Mutations in a minibinder against GDP-mannose pyrophosphatase

The target was GDP-mannose pyrophosphatase from Betaproteobacteria.

Target sequence: MSTATSGASRGCSPPKGLPVADEGKSADFSETSIDSEPVFDGVLLHVRRDTVLLPGGRRATREYIRHPGAAMIIAMPDPGTIVLERQFRFPLARHFIELPAGKIDPGEDALATARRELREECGYAARHWRHLATLHPCISYSDERIELYLAEGLTHVGDALDEDEFLEVMTVPLAQALDWVRDGTITEAKAVTGLLWAEKIRKGEW

Starting binder sequence: MRPEAEEVLRKARRFARKFVDRNAGDLGRMSPAERARSFVKALREKLEELKTGLSGEELEEVVAKALELFRAYTQ

Backbone model:
């Protein structure tokens, strides 16, 4: 039984000099799972359907996808450059430019995942790591979370990809990557978010 | 575990993650037992290609630990 009621009332910024951030007075719209069943339980997709109790006592159904979580890395060889990846994504039948990322292994902490993925996908170790944010990309239908990290002080520690891995790794000027965000070449949401975050860091603003 | 065996385990775990991702559709059509057999067969072939030099005991420990990760992702 899930007790996921935390954070139900957040994000309201009061005007300057204003009254309330007391979440104890916000309405509680929590739903409580009273039954949960698998609908499709493949190797990649784990789709469930819950019967939930709504505010006011009525019942409804919710379909959603469980996800193990992932780490994503803003890897900067220097303040003006960033590591990106290009790969084909079948559901949209297109190549996408993305930041390095990978799923969290069961029992693995997110920082360990980030270090492992940067090494495995890009061949880099990094001397300096900072957790920047937890992102939730698909909140209407998945519990997927992305732990976003900054990695600096990169050292190339080996080739990462096998011959049967179809992933292109590139290092580009951050300004170029931002131009790609602006002109729609980069549309993958986590990458857009991470690249904009990297620019804020570069400017000393975040 | 010896550092050499730990390196092979790292590679075996990387292989497990790639195997799951690359074969998700096929694995989805298999029972858990069939999945494990398919994975272990492929892993042992990969380890032979790597010519690891591990003892039989070390090799079996690597296979068991990589299988543990594989099962965690597929079951």
């Amino acid at each position: 039984m899930s007790t996921a009621t935390s954070g139900a009332s957040r994000g309201c910024s009061p005007p300057k000099g204003l009254p309330v951030a007391d979440e104890g007075k916000s309405a509680d719209f929590s739903e409580t799972s009273i039954d949960s069943e698998p609908v499709f339980d493949g190797v990649l997709l784990h789709v469930r359907r819950d019967t939930v109790l709504l505010p006011g006592g009525r019942r409804a159904t919710r379909e959603y996808i469980r996800h193990p979580g992932a780490a994503m890395i803003i890897a900067m060889p220097d303040p003006g450059t960033i590591v990106l990846e290009r790969q084909f994504r079948f559901p949209l039948a297109r190549h996408f430019i993305e930041l390095p990322a990978g799923k969290i292994d069961p029992g693995e902490d997110a920082l360990a995942t980030a270090r492992r993925e940067l090494r495995e996908e890009c061949g880099y170790a990094a001397r300096h790591w900072r957790h920047l944010a937890t992102l939730h990309p698909c909140i209407s239908y998945s519990d997927e979370r992305i732990e976003l990290y900054l990695a600096e002080g990169l050292t190339h520690v080996g080739d990462a990809l096998d011959e049967d891995e179809f992933l292109e790794v590139m290092t580009v000027p951050l300004a170029q990557a931002l131009d790609w965000v602006r002109d729609g070449t980069i549309t993958e949401a986590k990458a857009v978010t991470g690249l904009l975050w990297a620019e804020k860091i570069r400017k000393g603003e975040w | 575990m010896r550092p050499e065996a730990e390196e092979v385990l790292r590679k075996a775990r990387r292989f497990a993650r790639k195997f799951v991702d690359r074969n998700a559709g096929d694995l989805g059509r298999m029972s858990p037992a069939e999945r494990a057999r398919s994975f272990v067969k492929a892993l042992r072939e990969k380890l032979e290609e790597l010519k690891t030099g591990l003892s039989g005991e070390e090799l079996e420990e690597v296979v068991a630990k990589a299988l543990e990760l594989f099962r965690a992702y597929t079951q």

All structures and binding outcomes below were computed predictions, and none was measured.

1. With histidine in place of Lys18, the binder was predicted to track its parent, the starting design, closely. Either side chain, on helix 1, rested against target Glu165. Binder Arg14 added a hydrogen bond to the backbone of target Glu120 without evident benefit, and the parent was kept.

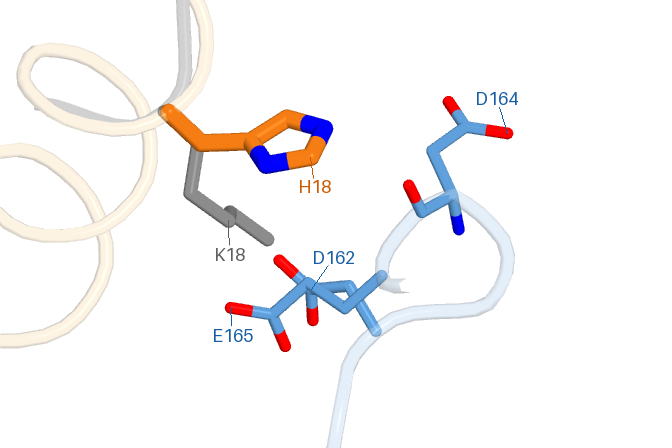
Histidine (orange) in place of Lys18 (gray), with target Asp162, Asp164 and Glu165 in blue. In every panel, a dashed line is a polar contact in that particular model; the text counts only contacts that most of the models share.

2. Looked at glutamate in place of both Arg14 and Tyr73. Predicted call: greatly reduced binding. In the parent, Arg14 on helix 1 formed a salt bridge with target Glu165, and Tyr73 on helix 3 hydrogen-bonded to target Asp105 and the backbone of target Ile104. The mutant could not be placed reliably and was dropped. Repulsion from those acidic residues was a likely cause, though the two mutations could not be separated.

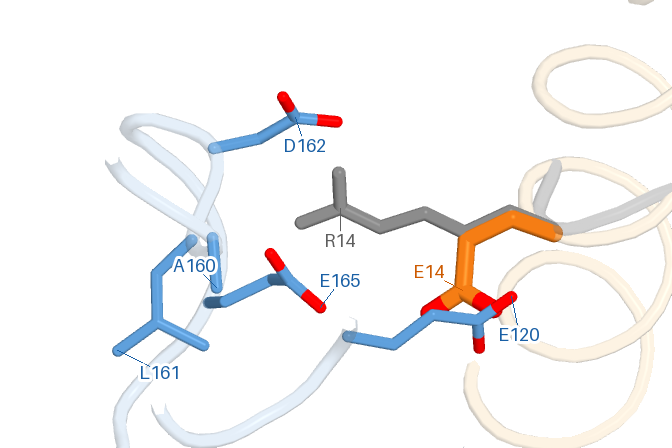
Glutamate in place of Arg14, overlaid on the parent's pose near target Glu120, Asp162 and Glu165.

3. When introduced together, arginine in place of Lys18 and glutamate in place of Asp21 improved predicted binding. On helix 1, Arg18 still lay against target Glu165 and now also formed a salt bridge with it, while Glu21 gave up the bridge from Asp21 to target Lys103. Arginine's broad guanidinium group may have reached the carboxylate more easily, but neither mutation was tested alone. This mutant became the parent.

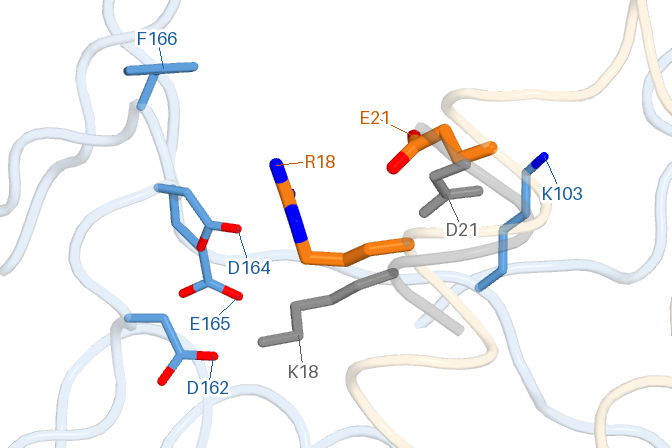
Arginine in place of Lys18 and glutamate in place of Asp21, with target Lys103, Asp164 and Glu165.

4. Introduced into the new parent, glycine in place of Arg13 and phenylalanine in place of Leu27 produced a large loss in predicted binding. These helix 1 residues had paired with target Asp105 and leaned on target Val43, respectively. No dependable complex emerged, and the mutant was discarded. Glycine could have loosened the helix, or the bulky ring could have fitted poorly.

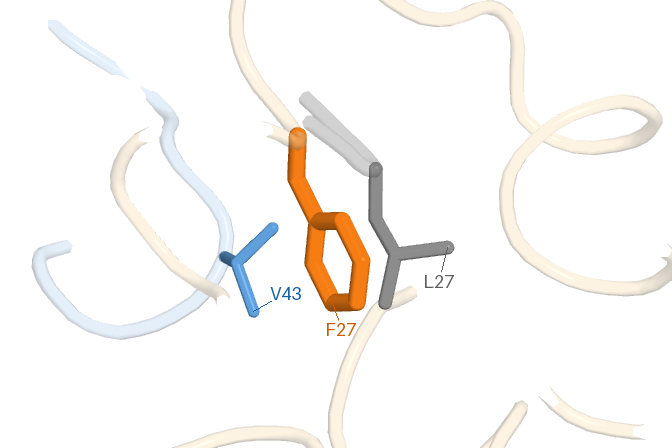
Phenylalanine in place of Leu27, beside target Val43.

5. Re: lysine in place of Arg17, the mutant was modelled as binding far more loosely. From helix 1, Arg17 had bridged target Asp105 and Glu120 while lying against target Arg116 despite their like charges. Lys17 kept the Asp105 bridge and stayed near Arg116, but lost the packing and the Glu120 bridge. Elsewhere, binder Val20 gained contact with target Val43, and binder Tyr73 stopped packing against target Asp105. Positive charge alone seemed insufficient, and Arg17 stayed.

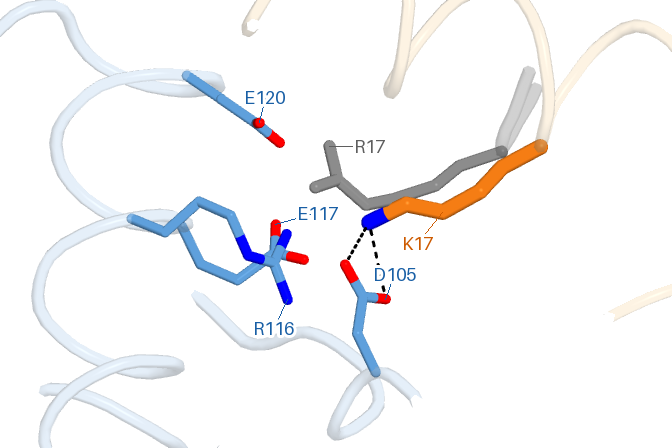
Lysine in place of Arg17, among target Asp105, Arg116, Glu117 and Glu120.

6. With leucine in place of Arg17, the binder was expected to fall far short of the parent. No trustworthy binding arrangement was found, and the mutation was dropped. Leucine suits a helix but has no charge to offer target Asp105 or Glu120, which probably accounted for the loss.

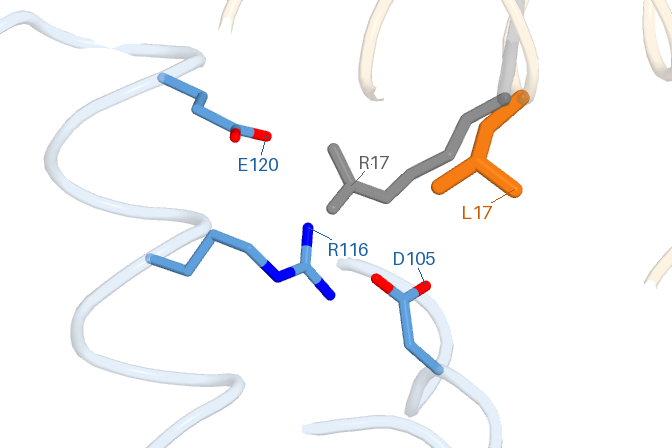
Leucine in place of Arg17, with target Asp105, Arg116 and Glu120.

7. Looked at lysine in place of Arg13. Predicted call: essentially unchanged binding. Arg13 had formed a salt bridge with target Asp105, whereas Lys13 found no lasting partner. That bridge therefore appeared dispensable, perhaps because binder Arg17 and Tyr73 already engaged the same aspartate. The parent was retained.

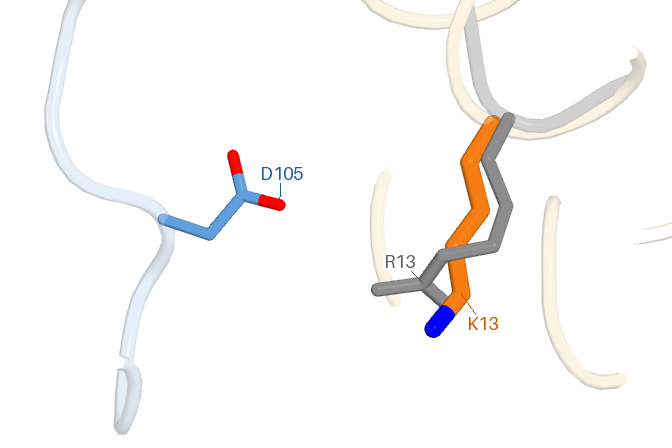
Lysine in place of Arg13, near target Asp105.

8. When introduced together, histidine in place of Arg22 and tyrosine in place of Thr74 impaired predicted binding. On helix 1, His22 hydrogen-bonded to and packed against target Asp164, which Arg22 had only grazed. On helix 3, Tyr74 remained as marginal to target Val43 as threonine had been. Binder Arg10, Arg14 and Arg17 gained contacts, but binder Leu27 and Tyr73 lost their packing against target Val43 and Asp105, respectively. These mixed changes did not clearly explain the decline, and neither mutation was kept.

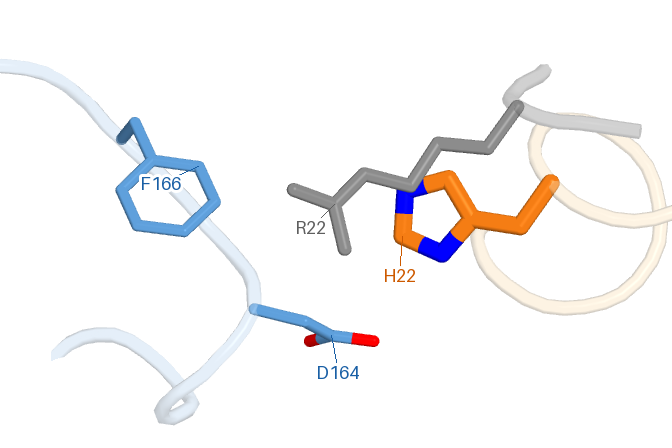
Histidine in place of Arg22, with target Asp164 and Phe166.

9. Introduced into the parent, isoleucine in place of Arg17 and alanine in place of Leu27 produced a steep loss in computed binding. The mutant had no credible placement and was set aside. Isoleucine could not replace the salt bridges to target Asp105 and Glu120, and alanine offered less surface to target Val43. Earlier mutants suggested that losing Arg17 would have been enough.

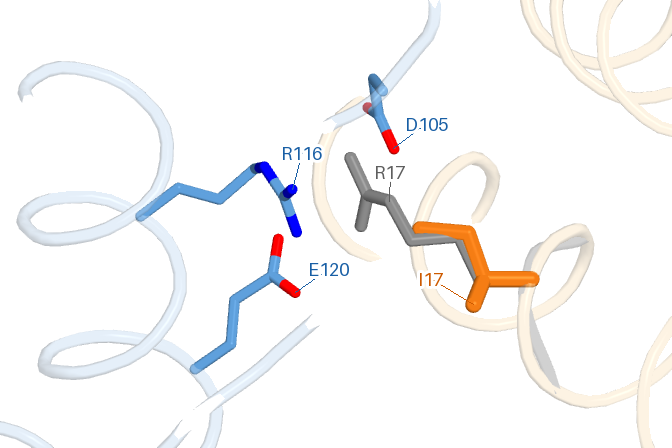
Isoleucine in place of Arg17, superimposed on the parent's pose beside target Asp105, Arg116 and Glu120.

10. Re: leucine in place of Ala24 and valine in place of Leu69, predicted binding was much looser. Ala24 on helix 1 had sat against target Val43, and Leu69 on helix 3 against target Asp105. Leucine may have crowded the first site, or the shorter, beta-branched valine may have served the second poorly. The modelled complex was too uncertain to tell, and both were dropped.

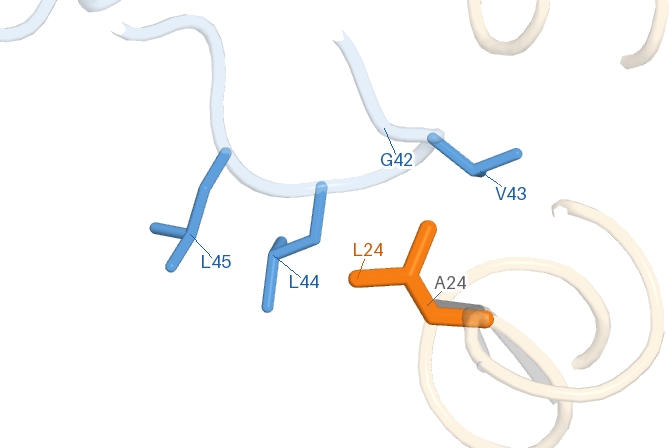
Leucine in place of Ala24, overlaid on the parent's pose near target Gly42, Val43, Leu44 and Leu45.

11. With tyrosine in place of Arg17, the binder was predicted to underperform the parent by a wide margin. Its position on the target was unresolved, and it was not kept. Although tyrosine is large and can donate a hydrogen bond, its neutral ring presumably could not hold target Asp105 and Glu120 as arginine had.

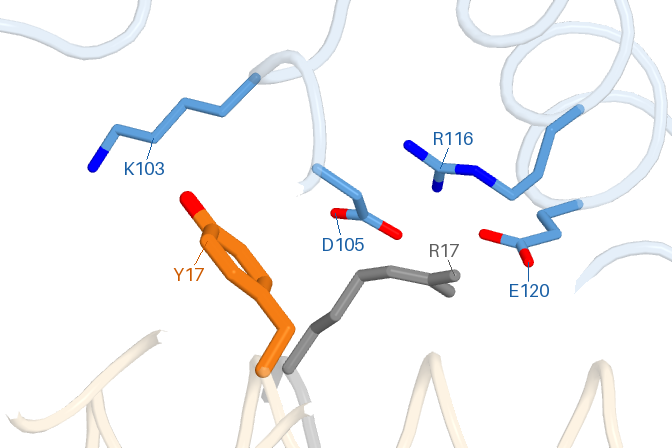
Tyrosine in place of Arg17, with target Lys103, Asp105, Arg116 and Glu120.

12. Looked at lysine in place of Tyr73. Predicted call: enhanced binding. The tyrosine had hydrogen-bonded to target Asp105 and rested against both it and target Pro106. Lys73 traded these contacts for a salt bridge with Asp105, suggesting that charge suited this spot better than a ring. Binder Arg14 also gained a hydrogen bond to the backbone of target Ala160, and binder Arg18 a bridge to target Glu121. At target Val43, binder Thr74 gained packing as binder Leu27 lost it. This mutant became the parent.

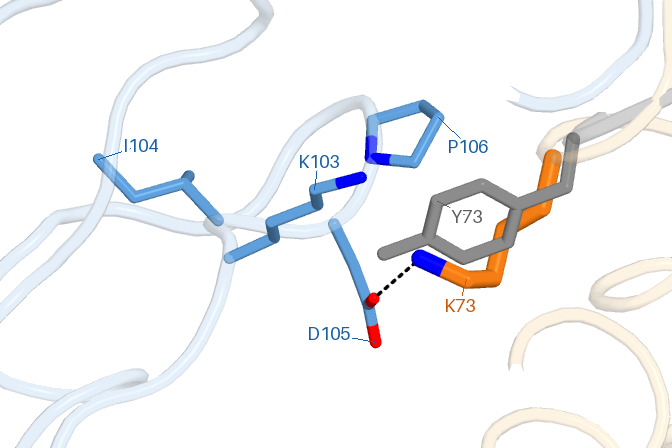
Lysine in place of Tyr73, alongside target Lys103, Ile104, Asp105 and Pro106.

13. When introduced into this binder, leucine in place of Ala72 had no appreciable effect on predicted binding. Both side chains met target Pro106 from helix 3, so the extra hydrophobic bulk apparently added little. Binder Arg22 picked up a hydrogen bond to the backbone of target Asp164, but the parent stood.

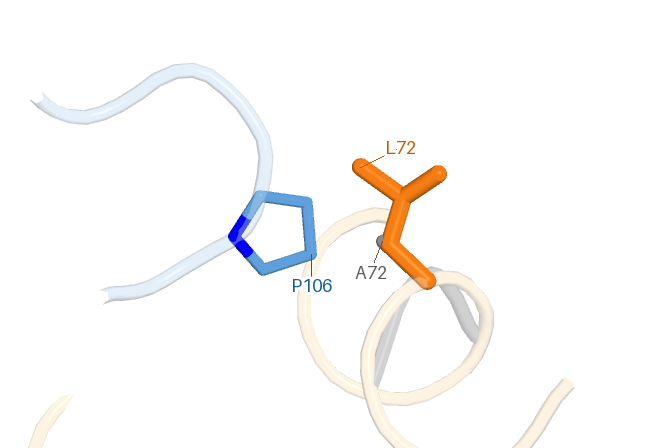
Leucine in place of Ala72, beside target Pro106.

14. Introduced into the parent, glutamine in place of Leu69 produced a large loss in modelled binding. Leucine had packed against target Asp105, which glutamine only brushed. Even beside a charged residue, this position seemed to need a nonpolar side chain, perhaps to support the aspartate where binder Arg17 and Lys73 met it. Leu69 stayed.

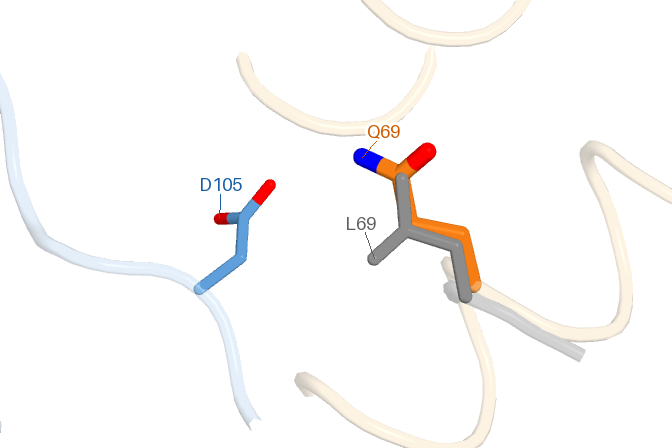
Glutamine in place of Leu69, near target Asp105.

15. Re: asparagine in place of Arg17, the mutant was predicted to bind far more weakly. The short, neutral side chain scarcely reached target Asp105 and Arg116 and made neither salt bridge. The effect appeared to spread: binder Arg14 lost its hydrogen bonds to the target backbone at Glu120 and Ala160, and binder Arg18 its bridge to target Glu121. New packing against target Glu165 and Pro106 did not compensate, and the mutant was discarded.

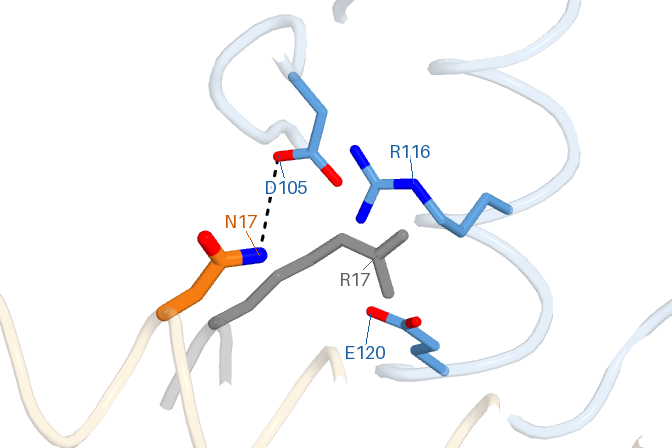
Asparagine in place of Arg17, with target Asp105, Arg116 and Glu120.

16. With aspartate in place of Glu7 and methionine in place of Arg17, the binder was expected to trail far behind the parent. No reliable complex was obtained, and neither mutation was kept. Shortening Glu7 on helix 1 may have strained its salt bridge with target Arg119, but uncharged methionine was the likelier cause, given the other replacements of Arg17.

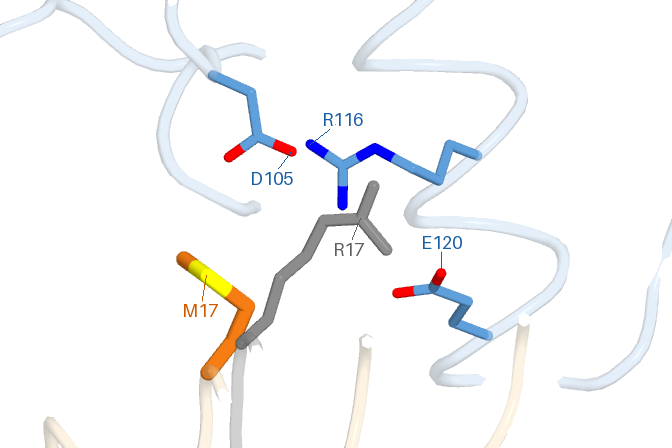
Methionine in place of Arg17, near target Asp105, Arg116 and Glu120.

17. Looked at arginine in place of Lys46 and leucine in place of Lys73. Predicted call: reduced binding. On helix 2, Arg46 kept the salt bridge to target Asp162, packed against it and added a bridge to target Asp164. Leu73 lost the bridge to target Asp105 and merely skimmed that area, while binder Arg18 parted from target Glu121. The missing charge at position 73 plausibly outweighed any gain at 46, though neither was isolated. The parent was retained.

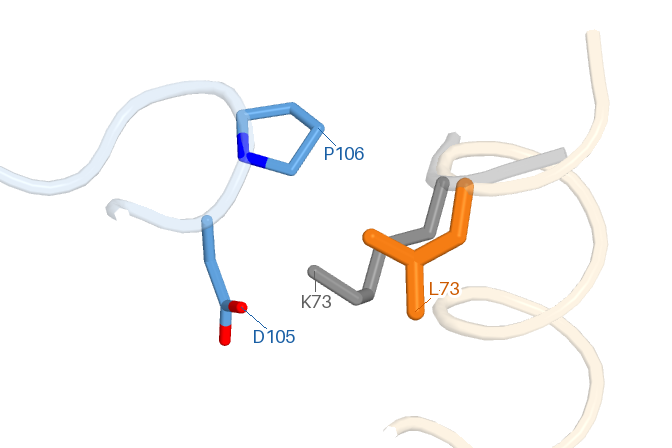
Leucine in place of Lys73, with target Asp105 and Pro106.

18. When introduced into this binder, lysine in place of Arg14 improved predicted binding. Lys14 reproduced arginine's hydrogen bonds to the target backbone at Glu120 and Ala160, its packing against target Glu120 and its salt bridge with target Glu165. Binder Arg18 lost its bridge to target Glu121, so the contacts did not explain the gain. The mutation was kept.

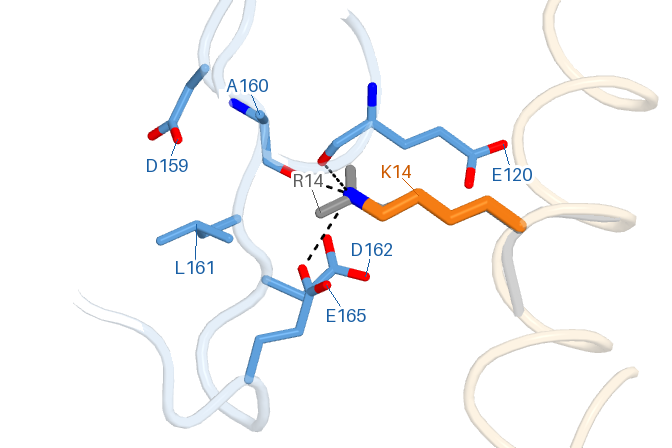
Lysine in place of Arg14, among target Glu120, Ala160, Asp162 and Glu165.

The best design carried Lys14, Arg18, Glu21 and Lys73. It was predicted to bind far better than the starting design, with a confidently modelled interface.

Final binder sequence: MRPEAEEVLRKARKFARRFVERNAGDLGRMSPAERARSFVKALREKLEELKTGLSGEELEEVVAKALELFRAKTQ

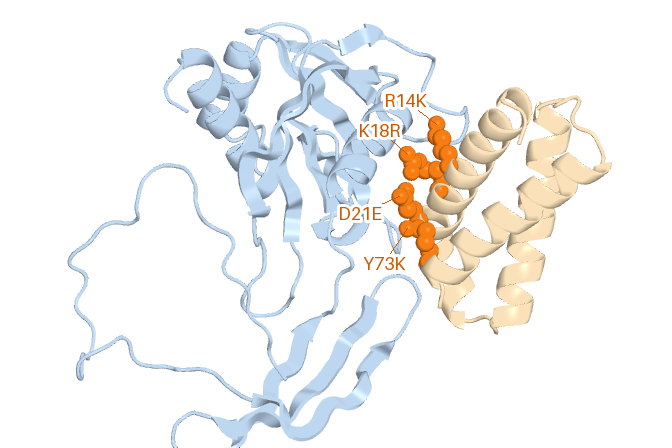
The final complex, with the target pale blue, the binder pale orange and the side chains that differ from the start as orange spheres.

The predictions favored a binder that presented positive side chains to this largely acidic site. Binder Arg17 was central, probably because its long side chain and forked guanidinium group could span target Asp105 and Glu120. Every mutant lacking it fared far worse, even the one with lysine. Lysine was nevertheless preferred to arginine at binder position 14, facing target Glu120 and Glu165, and to tyrosine at 73, facing target Asp105. Binder Arg18, favored jointly with Glu21, paired with target Glu165. Binder Arg22, Lys46 and Glu7 completed the salt bridges, to target Asp164, Asp162 and Arg119, respectively.

Around those charges, the predictions favored keeping binder Leu69 against target Asp105. Small side chains sufficed at binder positions 24 and 74, beside target Val43, and at 72, beside target Pro106. They argued against replacing Arg17 or putting polar glutamine at 69. Less certainly, because the evidence came from paired mutations, they also disfavored acidic residues at 14 and 73, leucine at 24 or 73, glycine at 13 and phenylalanine at 27.